# Shaping a minibinder to an EthD domain protein

An arginine on a helix of the target offers a binding partner three things at once: a charged tip, a long hydrocarbon stem and backbone atoms available for hydrogen bonds. The target is an EthD domain-containing protein from Sphingomonadales, and the partner is a helical minibinder of 70 residues.

Target sequence: MVGISTVALIERRVDISRSLFTRYWRDVHGVMAARIPGFASYTQYHVTPIDASAEPFEGIAIVTYRTEDDRAGLIHSEVTQHIHLDEQNVFRRALLYNLEEGASRHLCGSAEAEGQVMFVVVEAGHDSDAALAALNDTAIYLAAYDLRGGDPSRWNLTDAGERIFIALLHGIWPDRDSAIAASRSCDGVAYLLDERHVMVKDGRATPVGLRGLDAVKTIEEAGADNQLTDAVVRAVYGTSAAP

Starting binder: GIYDIDTDELVDEIEKLANSILEENPDISEEELRDIVKKEFKKLYSDEEFEFVANFINQLVAFLYGEFKK

Co-folded model of the target and the binder:
């Protein structure tokens, strides 16, 4: 098993619109996070629950690292301090699960397949193996993350609720209707992908992770006064130390 | 000032120039690519503004070079 993952389940700040949440997470918070040293990959999945009354997650982040030392070193970077302060500007709740090596499984297909991406989150007290088996019948891509193996006490200092959920199932179906049909066959909470943004790839920030579309305007719209400072600009872009 | 720089447009222009150079000079080093791109963009910005722009160039060139060599 290769790779060390962190999975984040993300709920939008209650007093901002979905549109502002989408822009802020991608173009402000995510841009800062893309500068954290040590990420091998960082992907944002902007999602909508199929059942509007279910758990109101609107985002899923999957981060990978080459080594546990890289993940453990996150707290030492200045940009991470600014990211922590920024959580209040965009998230009502962010549940982080720091997974050990071997906590992920690939079951079938390619993550690059075309189709409708869907996630299923399985709560404690439910049968994640049965849910996975049900989805595997029709998925053209399927992977699973065992959230039980995370160590939230070391890396998730903000929410004692991270142990409520035991699995994240990530799949692709031929189309939206087949994904929805599959969701009815398993005992979990299902989320359809709206947008996917690869912020870091092969250890490097991507153009999306660097861009920050209208970031200043978005920060102002959110009232995120702690993000328009020289300290944040320095932490995100560094000093202009010439090579 | 730096808050007036359109970072979406900046990223697009850096990508356009860097990719053009890579296509014409596939054996160029990452350092040479970075230096050429910085030289061209330095003409367009004040010294203060260019400090900000150079950081984008450093990161985007590293990404584009890495993708090109795959």
């Amino acid at each position: 098993m290769v790779g060390i993952s962190t999975v984040a389940l993300i709920e939008r700040r209650v007093d901002i619109s979905r549109s502002l949440f989408t822009r802020y997470w991608r173009d402000v918070h995510g841009v800062m996070a893309a500068r954290i040293p040590g990420f091998a990959s960082y992907t944002q999945y902007h999602v909508t629950p199929i059942d509007a009354s279910a758990e109101p997650f609107e985002g899923i982040a999957i981060v990978t690292y080459r080594t546990e030392d890289d993940r453990a070193g996150l707290i030492h970077s200045e940009v991470t301090q600014h990211i922590h302060l920024d959580e209040q500007n965009v998230f009502r709740r962010a549940l982080l699960y720091n997974l050990e090596e071997g906590a992920s499984r690939h079951l079938c297909g390619s993550a690059e397949a075309e189709g409708q991406v869907m996630f299923v989150v399985v709560e404690a007290g439910h049968d994640s193996d049965a849910a996975l088996a049900a989805l595997n019948d029709t998925a053209i891509y399927l992977a699973a993350y065992d959230l039980r193996g995370g160590d939230p006490s070391r890396w998730n200092l903000t929410d004692a609720g991270e142990r409520i959920f035991i699995a994240l199932l990530h799949g692709i179906w031929p189309d939206r209707d087949s994904a929805i049909a599959a969701s009815r066959s398993c005992d979990g909470v299902a989320y359809l992908l709206d947008e996917r943004h690869v912020m870091v790839k092969d250890g490097r920030a991507t153009p999306v992770g660097l861009r920050g579309l209208d970031a200043v305007k978005t920060i102002e719209e959110a009232g995120a006064d702690n993000q328009l400072t020289d300290a944040v600009v320095r932490a995100v872009y560094g000093t202009s130390a010439a090579p | 000032g730096i808050y007036d720089i359109d970072t979406d447009e900046l990223v697009d222009e850096i990508e356009k120039l860097a990719n053009s150079i890579l296509e014409e000079n596939p054996d160029i080093s990452e350092e040479e690519l970075r230096d050429i791109v910085k030289k061209e963009f330095k003409k367009l910005y004040s010294d203060e503004e260019f400090e900000f722009v150079a950081n984008f160039i450093n990161q985007l060139v590293a990404f584009l070079y890495g993708e090109f060599k795959k």

Every structure here is a computed model, and each effect on binding is a prediction from an interface score, with no experiment behind it.

The arginine is the target's R211, which shares a helix with P207 and L210. The binder's first helix meets it through T7, D8, V11 and D12. The binder's third helix runs from the target's Y237, past L210 and P207, to a loop carrying K201 and R204. Each round mutates the incumbent, the best design so far, and is judged against it.

## The first helix at R211

Round 1 makes D8S, which ranks better and becomes the incumbent. The binder's D8 forms a salt bridge with the target's R211 and touches L213. Serine gives up the bridge, but keeps L213, rests against R211 and makes a backbone-to-backbone hydrogen bond with it. The binder's Y3 also gains a hydrogen bond to the backbone of the target's T229. With D12 already pairing with the arginine, a close fit may be worth more here than another charge.

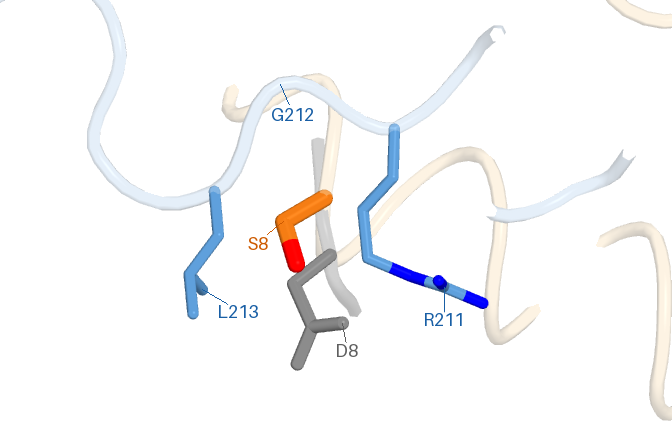
D8S beside R211, G212 and L213, with the old side chain in gray, the new one in orange and target residues in blue. These views use one predicted model apiece and draw its polar contacts as dashes; the text follows the consensus of the predictions, so the two can differ.

## Along both contact helices

Round 2 tries T7D/A62Y, and the pair is far inferior by the score. In the incumbent, T7 hydrogen-bonds to the backbone of the target's R211, while A62 only grazes the target's R204. The variant has no reliably predicted placement, so its contacts cannot be read. Aspartate lacks threonine's hydroxyl and tyrosine adds considerable bulk; either could be responsible.

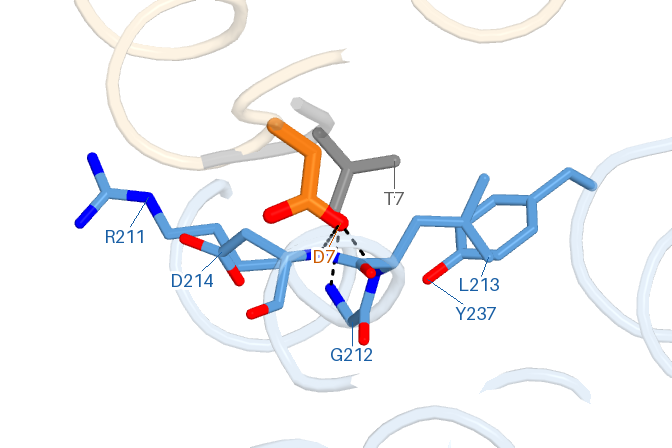
T7D with the target's R211, G212, L213, D214 and Y237.

With F52Y/L60E, round 3 ranks far worse. The binder's F52 normally leans on the target's Y237, and L60 covers P207 and L210, but the model cannot place the mutant with confidence. A carboxylate against those nonpolar residues is a plausible cause, although the added hydroxyl at 52 is not tested separately.

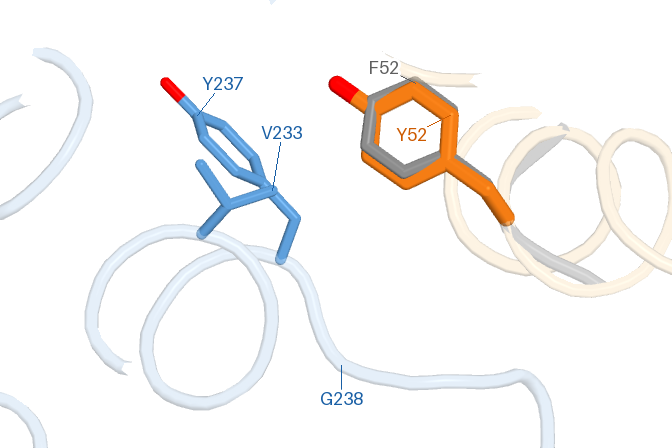
F52Y laid onto the earlier design's pose, near the target's V233, Y237 and G238.

Round 4 brings V11A/N58H, also far inferior by the score. The binder's V11 sits against the target's P207, L210 and R211, whereas N58 just brushes A242. No dependable binding mode emerges. Trimming valine to alanine could leave a gap at a central spot, but the histidine may contribute too.

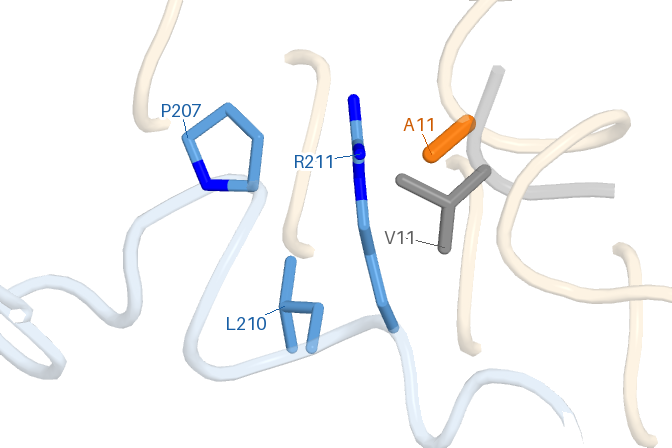
V11A facing the target's P207, L210 and R211.

In round 5, Q59W/F63Y ranks far worse. The binder's Q59 lies against the target's L210, and F63 nestles among K201, R204, T206 and P207. Both replacements are larger, and the predicted arrangement becomes uncertain. Crowding is a reasonable guess, though it cannot be assigned to either mutation.

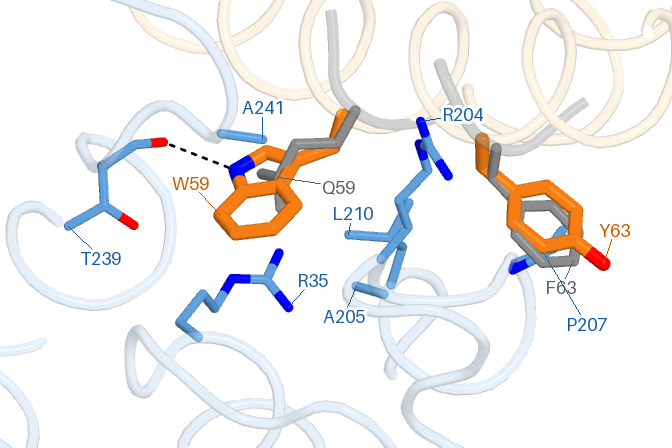
Q59W and F63Y among the target's R35, R204, A205, P207, L210, T239 and A241.

## The two ends of the third helix

Round 6 tests A62H alone, and it is inferior by the score. The binder's alanine hardly reaches the target's R204, while histidine settles against it. The extra contact does not explain the decline. Perhaps a mostly neutral ring offers the arginine too little in return for the space it takes.

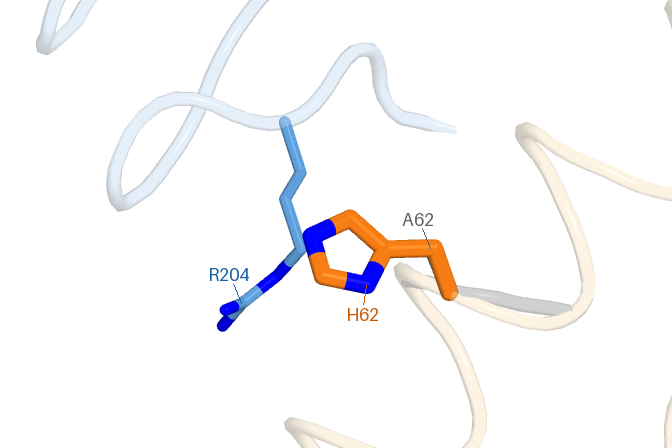
A62H next to the target's R204.

G1S/E51P, in round 7, ranks better and takes over as the incumbent. The binder's position 1 has no lasting target contact before or after. E51 touches the target's T239, a contact that proline drops. The binder also loses Y3's hydrogen bond to T229 and F56's contact with L210, so the contacts do not account for the gain. Proline might steady the start of the third helix, but its effect cannot be separated from the serine's.

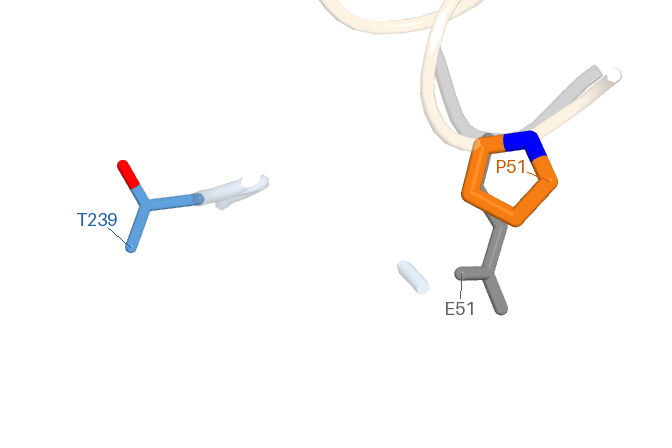
E51P near the target's T239.

## Backbone bonds and the surface around Y237

Round 8 combines T7W/N55I, which ranks far worse. The binder's T7 hydrogen-bonds to the backbone of the target's R211, and N55 both touches Y237 and hydrogen-bonds to its backbone. The variant cannot be positioned with any certainty. Both mutations replace a compact polar group with a larger, greasier one, which may disrupt those bonds; their individual costs are unknown.

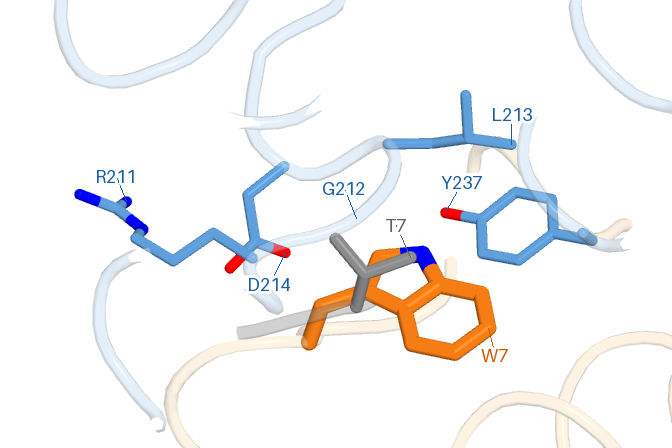
T7W with the target's R211, G212, L213, D214 and Y237.

Round 9 makes F56H, and the score is essentially level, so the incumbent stays. Like the phenylalanine, the histidine rests on the target's Y237, and it adds a hydrogen bond to R35. Elsewhere, the binder's I2 meets V233 and T7 bonds to the backbone of G212, while E67 stops nestling against K201. A ring of similar or smaller size seems to serve here, with the new polar contacts bringing no net benefit.

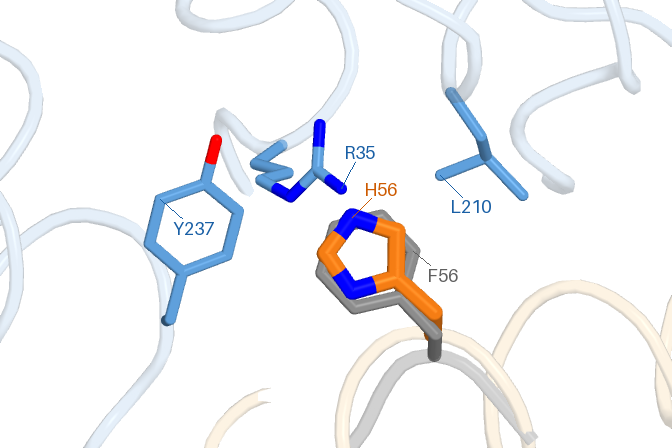
F56H among the target's R35, L210 and Y237.

D12N/Q59R follows in round 10 and is far inferior by the score. The incumbent uses D12 for a salt bridge to the target's R211 and Q59 to cover L210. The mutant yields no trustworthy complex. Removing an acid and adding a base could both be unwelcome at a site rich in arginine, though neither mutation is isolated.

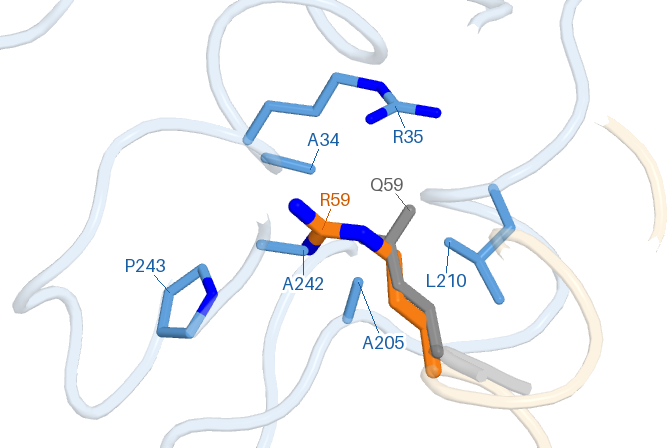
Q59R with the target's A34, R35, A205, L210, A242 and P243.

Round 11 returns to the binder's position 56 with F56Y, which ranks far worse. Tyrosine keeps the contact with the target's Y237, adds one with L210, and hydrogen-bonds to both Y237 and the L210 backbone. Those contacts look attractive and leave the outcome unexplained. Since histidine is tolerated, polarity alone is an unlikely cause. The longer side chain may strain the fit, or its hydroxyl may be costly to bury.

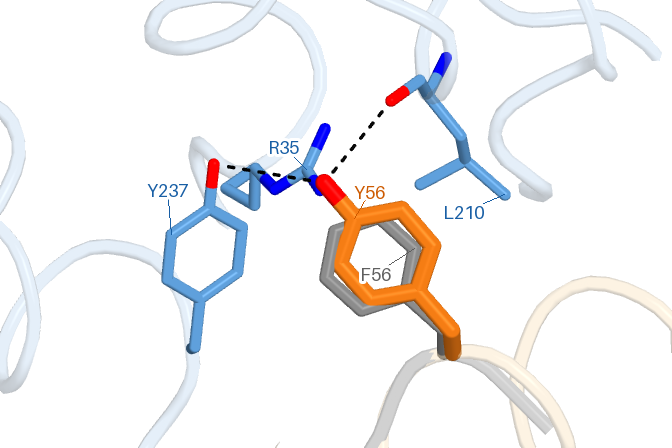
F56Y among the target's R35, L210 and Y237.

## The patch around P207

In round 12, F63L alone is far inferior by the score. The binder's phenylalanine spans the target's K201, R204, T206 and P207, and with leucine the model finds no convincing placement. Leucine is still hydrophobic, so shape probably matters: a broad, flat ring can lie against proline and the stems of basic residues in a way a branched chain cannot.

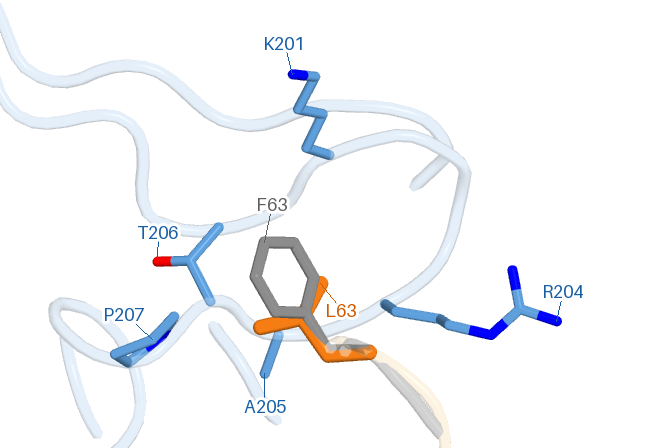
F63L laid onto the earlier design's pose, beside the target's K201, R204, A205, T206 and P207.

Round 13 introduces L60K, and it ranks far worse. The binder's leucine shields the target's P207 and L210, and with lysine the predicted complex is no longer dependable. Together with the glutamate in round 3, this suggests that the patch resists a buried charge of either sign, although only lysine is tested alone.

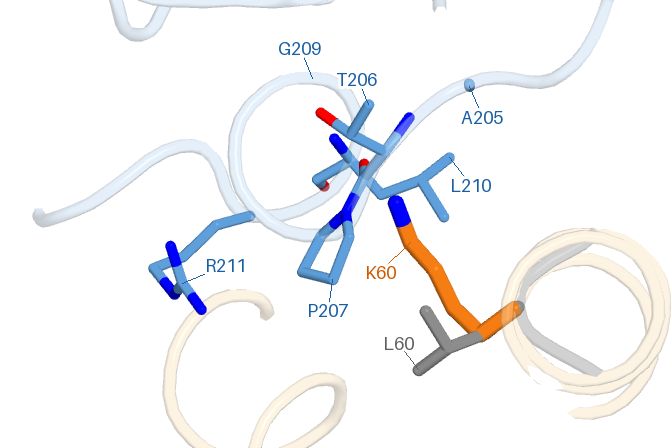
L60K laid onto the earlier design's pose, by the target's A205, T206, P207, G209, L210 and R211.

## The arginines R211 and R204

Round 14 makes D12E, which proves far inferior by the score. The binder's aspartate forms a salt bridge with the target's R211, but glutamate holds no steady target contact. S8 also loses both its backbone bond and its side-by-side contact with R211, while F56 regains L210. The charge is unchanged, so the likely issue is reach: one extra methylene appears to misplace the carboxylate and unsettle the neighbouring contacts.

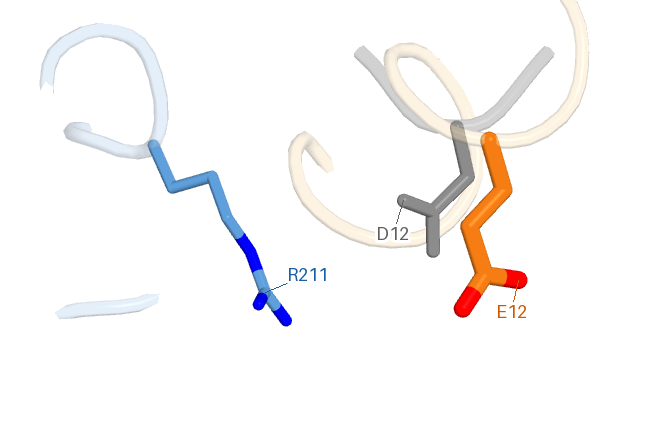
D12E beside the target's R211.

Round 15 pairs A62D/G66A, which ranks better and becomes the incumbent. Beforehand, the binder's A62 makes a backbone hydrogen bond to the target's R204, and G66 has no stable target contact. Now D62 lies against R204 and forms a salt bridge, and A66 touches the same arginine. Aspartate supplies a complementary charge that histidine did not, while alanine adds a methyl group and generally favors a helix more than glycine does. Either or both could drive the gain.

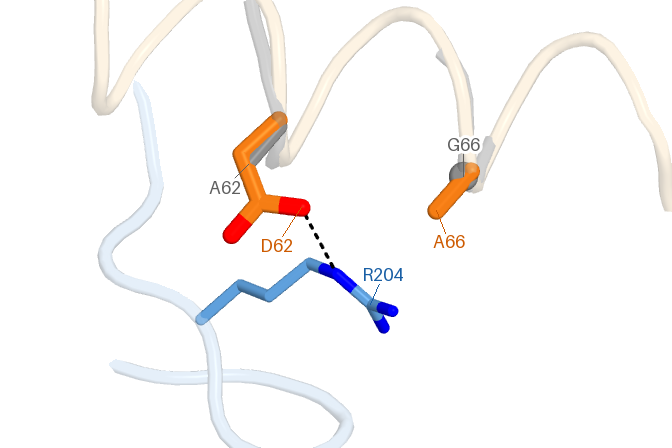
A62D and G66A around the target's R204.

## The assembled interface

The best design overall carries G1S/D8S/E51P/A62D/G66A. It ranks far better than the starting binder, and its interface is predicted with confidence.

Final binder: SIYDIDTSELVDEIEKLANSILEENPDISEEELRDIVKKEFKKLYSDEEFPFVANFINQLVDFLYAEFKK

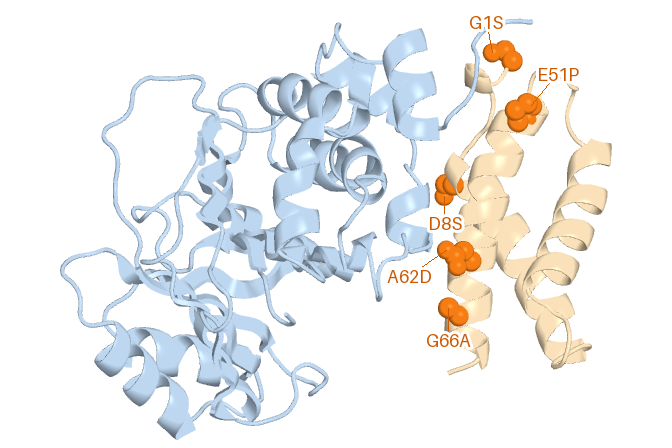
The whole final complex, with the target in pale blue, the binder in pale orange and side chains that differ from the start as orange spheres.

The predictions favor a nonpolar center, with the binder's V11 and L60 over the target's P207 and L210, and an aromatic ring at 63 between P207 and the K201 to T206 loop. Single mutations argue against lysine at 60 and leucine at 63; the case for valine at 11 rests on a paired change.

At the target's R211, they favor serine at binder position 8 and the short reach of aspartate at 12, with glutamate there to be avoided. At R204, they prefer aspartate at 62 together with alanine at 66, and disfavor histidine at 62.

Against the target's Y237, binder position 56 accepts phenylalanine or histidine but fares poorly with tyrosine. The binder's T7, F52, N55 and Q59 are sensible to keep, though each is changed only alongside another residue. Across the site, the modelled preference is for side chains of the right size and reach, with charge kept off the nonpolar center and short acids placed beside the arginines.